# Minibinder mutations against Methanococcus selenium-binding protein

The target was selenium-binding protein from Methanococcus.

Target sequence: MVFEGKFIITTADDIPGLGLYYMGIVSAESDNVDAIVEALKEKVLAKGGMGLVAFRITHADGKYLGYGTAVKADEGQFTMA

Starting minibinder: GIRVRRTGKGIVWIRMDDERASIEEVREAIRIIAEDIRELEAEPEQSKEIRMSIFILKTILRNLRRLLRRKEAEAQ

Predicted complex (target, then binder):
Amino acid sequence: MVFEGKFIITTADDIPGLGLYYMGIVSAESDNVDAIVEALKEKVLAKGGMGLVAFRITHADGKYLGYGTAVKADEGQFTMA
Amino acid sequence: GIRVRRTGKGIVWIRMDDERASIEEVREAIRIIAEDIRELEAEPEQSKEIRMSIFILKTILRNLRRLLRRKEAEAQ
């Protein structure tokens, strides 16, 4: 899937002032944090989302586990200003 | 604190701890987010994905500017 915008990943649980549809949790493991972030982006895009909130990453036994909640912005917000 | 990182694959990664963020951390985050918005606004074709990204980033930027004003007032 080609995504032309910028994909937003945040540790915050929400983005104040922005309505979000919450689309479930995604996770990825790797010894490389950048690989985790890319894998999470792909999983969120596959769900039809465009961002990730509540991003957390843990490290144990030489591996990183990253996870968060996939989200999509409520498109109605574009027309209301 | 607050930290914004960019990856070369069009990802904006934001660590948000408003309570522990310094004024300088908030100012740097504002600078980076504003640049991301400018990059998207410069795209010759404004696809729905680009317009949505701009909207989200502007919302974040507004929140960061509000936070900066609060922290500056506290540091008077």

Every structure and binding effect described here was computed, and none was measured.

## Helices and the pairing strand

The first candidate, Asp36Glu in the binder's first helix, left predicted binding essentially unchanged. Aspartate lay against target Lys6 and formed a salt bridge with it, and glutamate did the same. The flexible lysine could probably reach a carboxylate on either length of side chain. The starting design remained the incumbent.

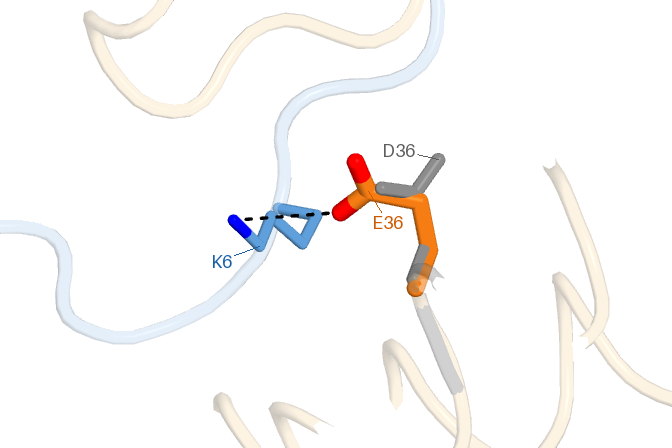
Binder Asp36Glu beside target Lys6, with the old side chain in gray, the new one in orange and the target in blue. Each close-up shows one of several predicted models, with close polar atoms joined by dashes; the text follows the consensus of the predictions, so the two can differ.

Glu39Gly + Met52Ser + Thr59Ser came out far behind in the prediction. In the incumbent, Glu39 in the first helix paired with target Lys6. In the second helix, Met52 rested among target Met50, Ala73, Glu75 and Phe78, and Thr59 touched target Gly17. The mutant could not be placed reliably on the target. Losing both a charge pair and methionine's nonpolar bulk was a plausible cause, but the individual effects could not be separated.

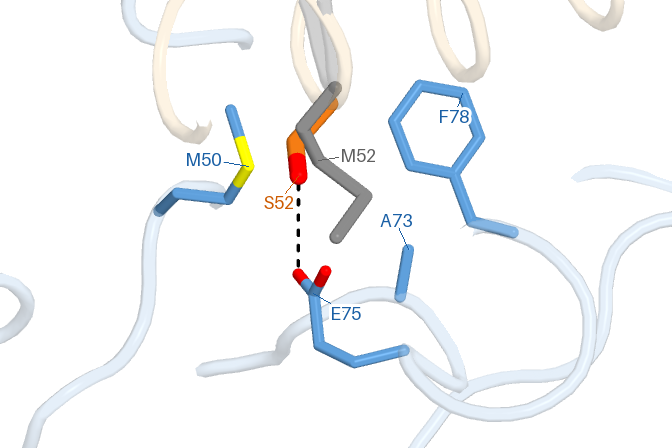
Binder Met52Ser with target Met50, Ala73, Glu75 and Phe78.

Ile11Val, in the binder's second strand, was computed to be neutral and was not kept. Isoleucine reached target Ile9, Val37, Glu38 and Lys41, whereas valine, one carbon smaller, reached only Ile9 and Val37. This suggested that the hydrophobic partners were the ones that mattered.

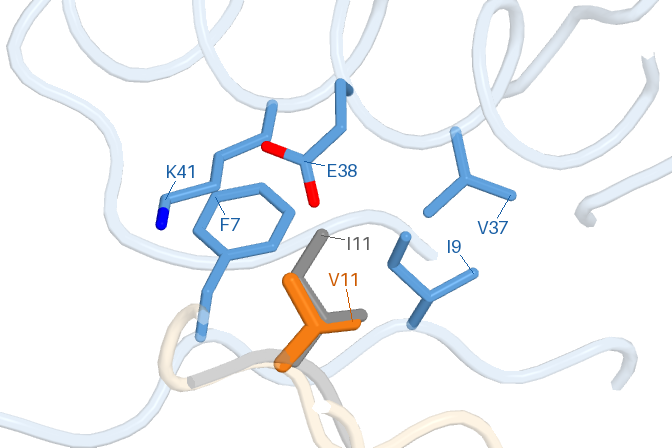
Binder Ile11Val with target Phe7, Ile9, Val37, Glu38 and Lys41.

With Arg6Asp in the binder's first strand, predicted binding improved. Arginine had put a positive charge near target Lys6, and aspartate formed a salt bridge there instead. Trading repulsion for attraction probably explained the gain, even though binder Asp36 gave up its own bridge to that lysine. Binder Lys9 also lost a backbone hydrogen bond to target Lys41, and binder Trp13 lost contact with target Val33. This candidate became the incumbent.

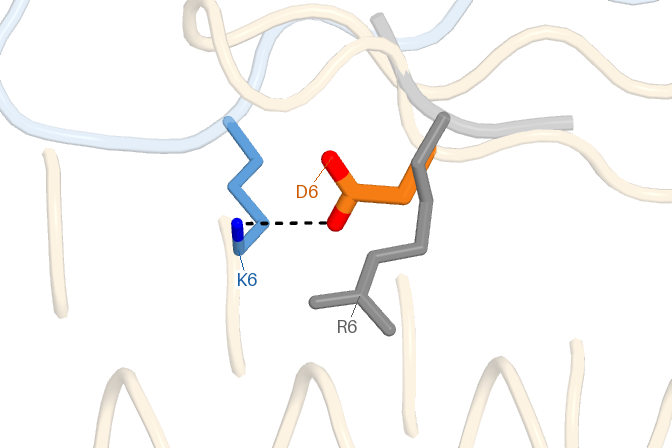
Binder Arg6Asp beside target Lys6.

Trp13Leu, in the second strand, came out ahead in the prediction and was carried forward with Arg6Asp. The incumbent's tryptophan lay against target Ile9 and Phe55, while leucine met target Ile9 and Val37. A smaller aliphatic side chain may have fitted this hydrophobic patch more easily than the rigid indole ring, although the exchange of partners did not establish why.

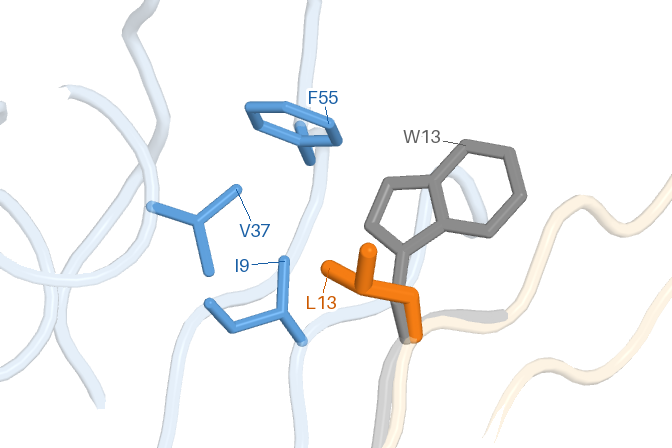
Binder Trp13Leu with target Ile9, Val37 and Phe55.

## Along the target strand from Lys6 to Thr11

Leu40Glu, in the binder's first helix, reduced predicted binding. Leucine had covered target Gly5 and Lys6. Glutamate still touched Lys6 and hydrogen-bonded to its backbone, but no longer met Gly5. Binder Ser47 and Glu49 also lost their hydrogen bonds to target Glu4, and Glu49 lost contact with target Phe3. Despite the lysine nearby, this site appeared to prefer a nonpolar side chain to an opposite charge.

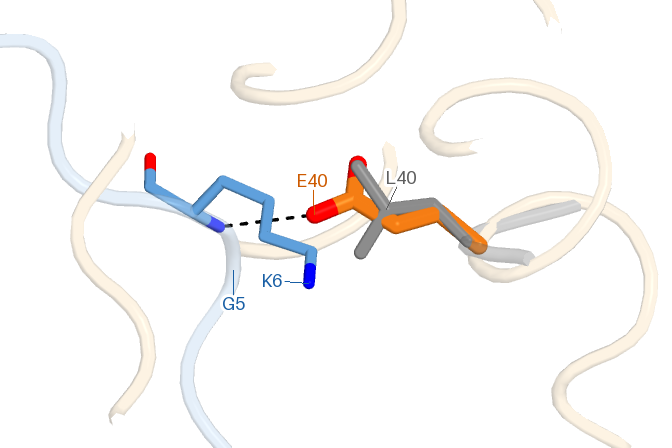
Binder Leu40Glu with target Gly5 and Lys6.

Arg15Asp reversed a charge in the second strand and made no appreciable difference to the prediction, so the incumbent stayed. Both side chains rested against target Thr11 without forming a salt bridge, which may be why the sign of the charge mattered so little.

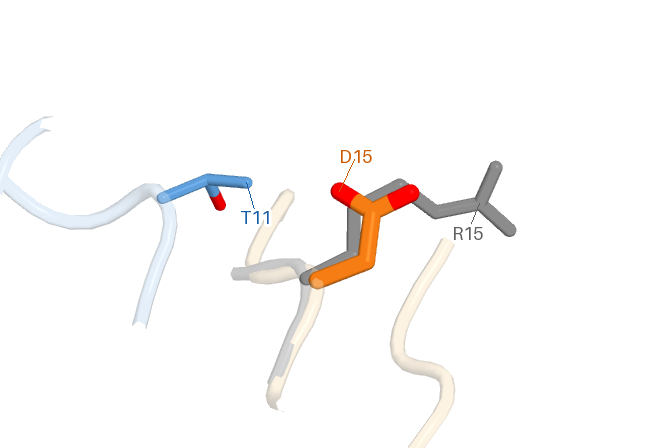
Binder Arg15Asp beside target Thr11.

Arg15Asp + Asp36Ala + Leu40Glu was computed to be unfavorable. Binder Asp15 kept the contact with target Thr11, while Ala36 only grazed target Lys6. Binder Glu40 touched both target Gly5 and Lys6 this time and bonded to the Lys6 backbone, but binder Glu49 again lost its hydrogen bond to target Glu4. Leu40Glu had been unfavorable alone and was the likeliest cause, though lost contact with Gly5 could not explain both results.

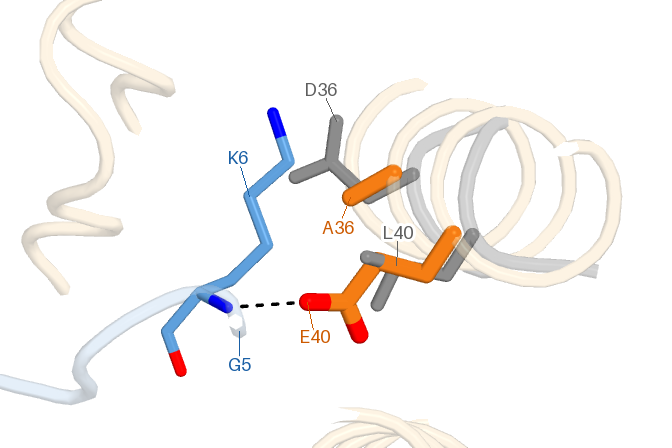
Binder Leu40Glu and Asp36Ala with target Gly5 and Lys6.

Predicted binding was unchanged by Val12Ile in the second strand, and the mutation was not adopted. Either residue lay against target Lys6 and Ile8 and made backbone hydrogen bonds with target Phe7 and Ile9, pairing the binder's strand with the target's. Both are hydrophobic, beta-branched residues well suited to strands, and the extra carbon brought no new partner.

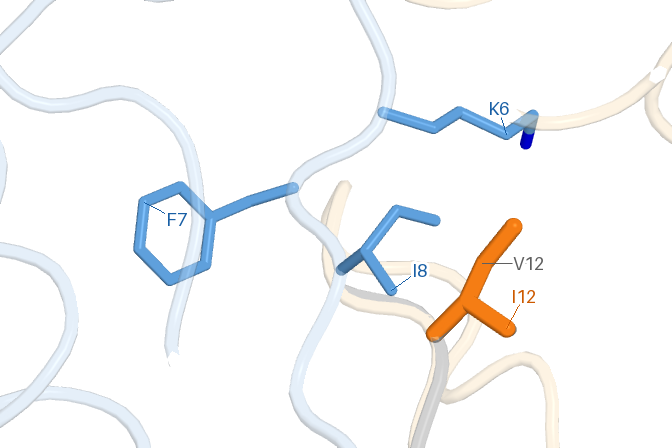
Binder Val12Ile with target Lys6, Phe7 and Ile8.

Arg5Lys + Gly10Thr + Leu40Gln was expected to hurt binding severely. In the first strand, binder Lys5 preserved arginine's salt bridge to target Asp34. In the loop, Thr10 pressed against target Phe7 and Ile9 but lacked glycine's backbone hydrogen bond to Phe7, which binder Lys9 now made. Binder Gln40 lost target Gly5, and binder Ile11 left target Ile9, Val37 and Glu38. The start of the pairing strand seemed to have slipped, although no single mutation could be blamed.

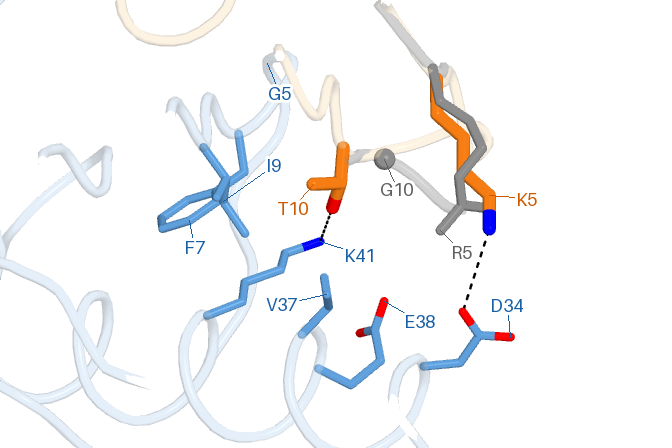
Binder Gly10Thr and Arg5Lys with target residues including Phe7, Ile9 and Asp34.

## The target's N-terminal loop and the patch around Val37

Predicted binding fell sharply with Asp6Ala + Glu49Leu + Asn63Arg. The incumbent's Asp6 had formed a salt bridge with target Lys6. In its second helix, Glu49 had touched target Phe3 and bonded to the Glu4 backbone, while Asn63 had bonded to the backbone of target Pro16. No dependable bound arrangement emerged for the mutant. Alanine and leucine cannot make side-chain hydrogen bonds, and arginine is much longer than asparagine, so several polar anchors may have been lost together.

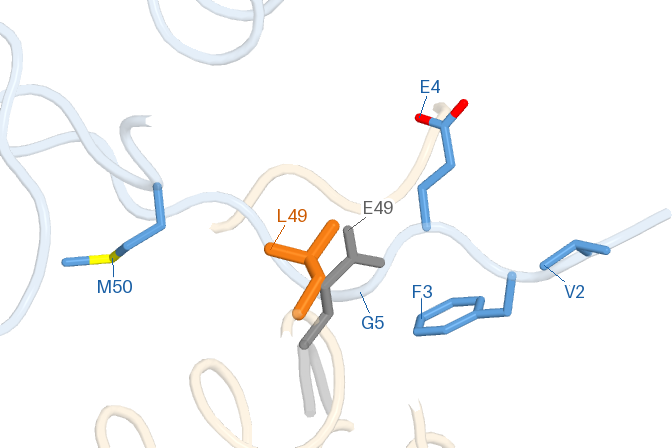
Binder Glu49Leu with target Val2, Phe3, Glu4, Gly5 and Met50.

Ile11Phe + Glu49Val + Thr59Leu finished far behind the incumbent in the prediction. Binder Phe11 retained target Ile9 and Val37 but exchanged Glu38 and Lys41 for Phe7. Binder Val49 touched target Phe3 and Glu4 without the hydrogen bond to the Glu4 backbone. Binder Leu59 met target Leu18 in place of Gly17, and neighboring binder Ile60 lost target Ile15. The bulky ring, the missing bond or the altered helix packing could each have contributed.

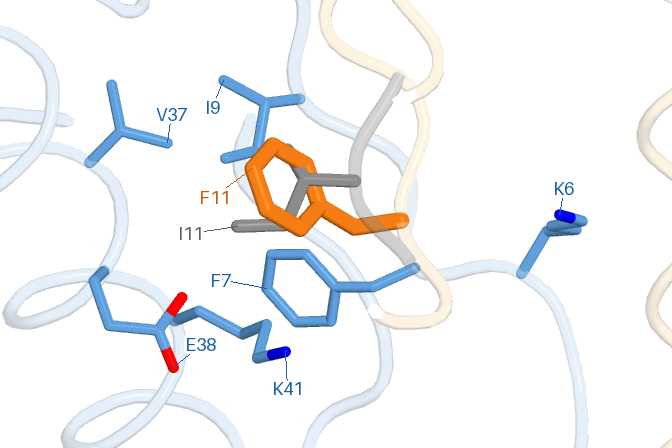
Binder Ile11Phe with target Lys6, Phe7, Ile9, Val37, Glu38 and Lys41.

Ile11Asp + Leu13Trp + Ile50Gln was computed to be strongly unfavorable. Binder Asp11 gained a salt bridge with target Lys41, but sat near the negative Glu38 and gave up the hydrophobic contacts with Ile9 and Val37. Binder Trp13 undid an earlier gain and touched only target Val37. In the second helix, Gln50 stayed against target Glu4 and added a hydrogen bond to its backbone. The new polar contacts apparently could not replace the packing lost around target Ile9.

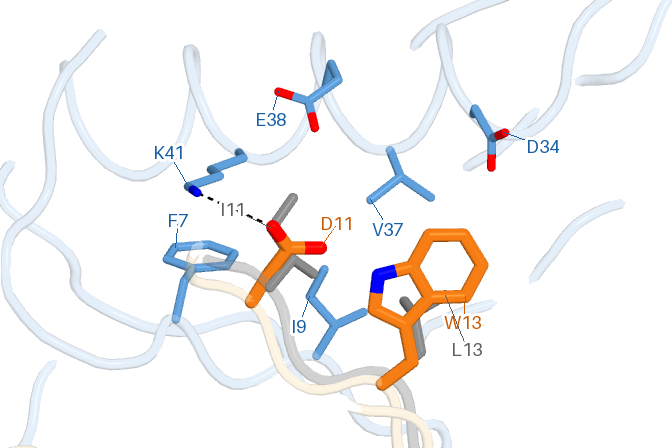
Binder Ile11Asp and Leu13Trp with target residues including Ile9, Val37, Glu38 and Lys41.

## Around target Lys6 and along the binder's second helix

Leu40Lys alone greatly reduced predicted binding. With leucine's cover over target Gly5 and Lys6 replaced, the complex was too uncertain for new contacts to be read. A positive charge beside Lys6 probably added repulsion to the loss of nonpolar packing, which would fit lysine faring worse here than glutamate.

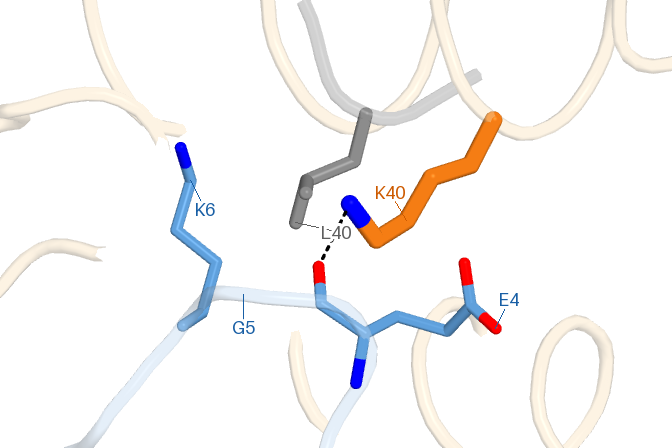
Binder Leu40Lys with target Glu4, Gly5 and Lys6.

On its own, Asp36Ala came out level in the prediction and was not retained. In this incumbent, Asp36 touched target Lys6 without a salt bridge, and alanine also touched it. The carboxylate seemed dispensable, supporting the inference that Leu40Glu had driven the decline of Arg15Asp + Asp36Ala + Leu40Glu.

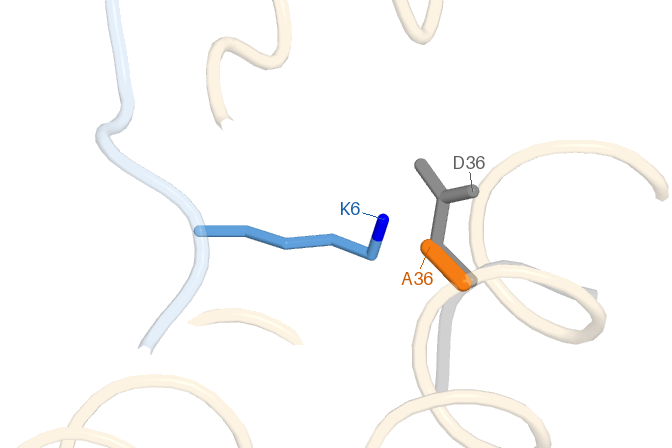
Binder Asp36Ala beside target Lys6.

Val12Asp was expected to hurt binding badly. The strand's backbone hydrogen bonds to target Phe7 and Ile9 survived, as did contact with Lys6, but the side chain no longer met target Ile8. Binder Glu39 also lost its salt bridge to target Lys6. Backbone pairing alone appeared insufficient: aspartate is a poor strand former and lacks the hydrophobic surface that valine and isoleucine offered to Ile8.

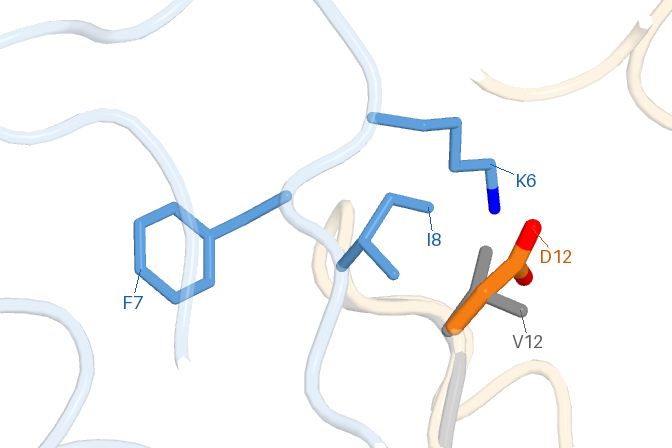
Binder Val12Asp with target Lys6, Phe7 and Ile8.

Val12Ile + Glu49Asp + Thr59Ile improved predicted binding and became the incumbent. Binder Ile12 reproduced valine's contacts. Binder Asp49 kept the contact with target Phe3 and the hydrogen bond to the Glu4 backbone, and now also rested against Glu4, though their like charges remained close. Binder Ile59 held on to target Gly17 and added Leu18. Since Val12Ile had been neutral alone, the gain probably involved the added packing along the second helix, but neither helix mutation was isolated.

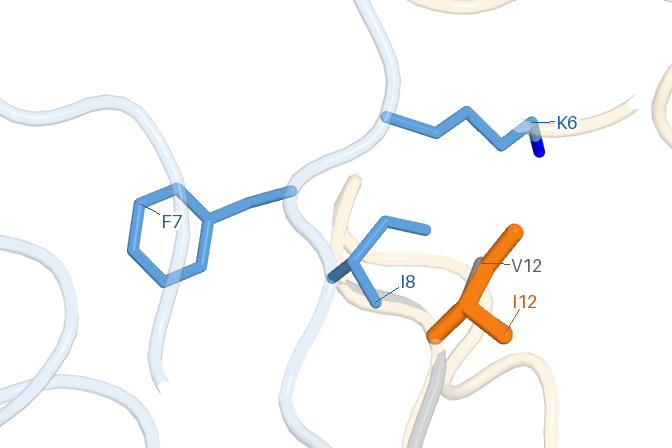
Binder Val12Ile with target Lys6, Phe7 and Ile8.

Asp36Asn left predicted binding about the same, and the incumbent stood. Binder Asp36 had regained its salt bridge to target Lys6 in this background, and asparagine substituted a neutral hydrogen bond. With binder Asp6 and Glu39 already paired to that lysine, another negative charge may have added little.

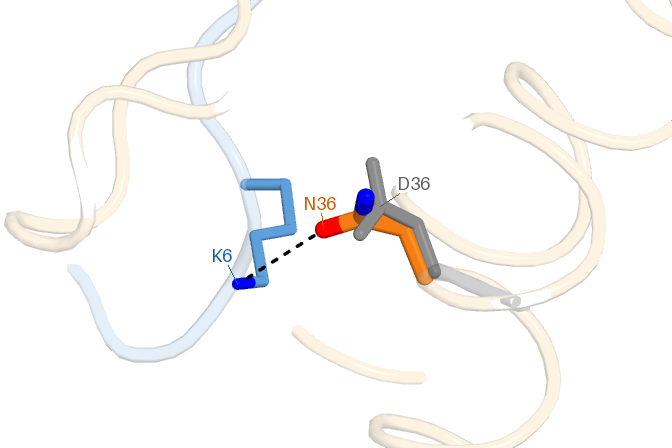
Binder Asp36Asn beside target Lys6.

## The whole interface

The best design carried Arg6Asp + Val12Ile + Trp13Leu + Glu49Asp + Thr59Ile. It came out far ahead of the starting design in the prediction, and its interface was modelled with confidence.

Best design: GIRVRDTGKGIILIRMDDERASIEEVREAIRIIAEDIRELEAEPEQSKDIRMSIFILKIILRNLRRLLRRKEAEAQ

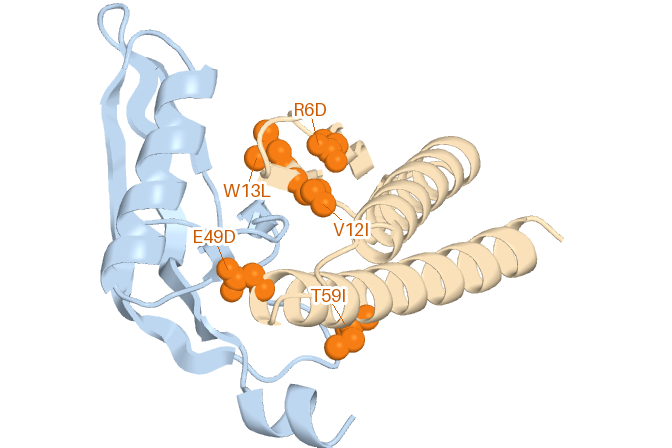
The whole final complex, with the target in pale blue, the binder in pale orange and side chains that differ from the start as orange spheres.

The predictions favored a binder whose residues 10 to 16 ran alongside target Phe7 to Thr11, held by backbone hydrogen bonds and aliphatic side chains. Isoleucine or valine suited binder position 11, against target Ile9 and Val37, and position 12, against target Ile8. Leucine was preferred to tryptophan at binder position 13, while position 15 accepted either charge.

Around target Lys6, the predictions favored aspartate over arginine at binder position 6 and a nonpolar leucine at position 40. Binder Glu39 supplied a further salt bridge, and position 36 tolerated acidic, amide or small side chains.

In the favored design, the binder's second helix combined a hydrogen-bond acceptor at position 49, facing the target Glu4 backbone, with a hydrophobic face of Met52, Phe55, Ile56, Leu57, Ile59 and Ile60. That face covered target Ile8, Ile15, Leu18, Met50 and Phe78. Support for these helix preferences came only from modelled contacts and combined mutations.

The clearest things to avoid, according to the predictions, were a charge of either sign at binder position 40 and aspartate at position 12. Less certain, because they were tried only in combinations, were the warnings against replacing binder Gly10, Glu39, Met52 or Asn63, placing aspartate or phenylalanine at position 11, and making position 49 nonpolar.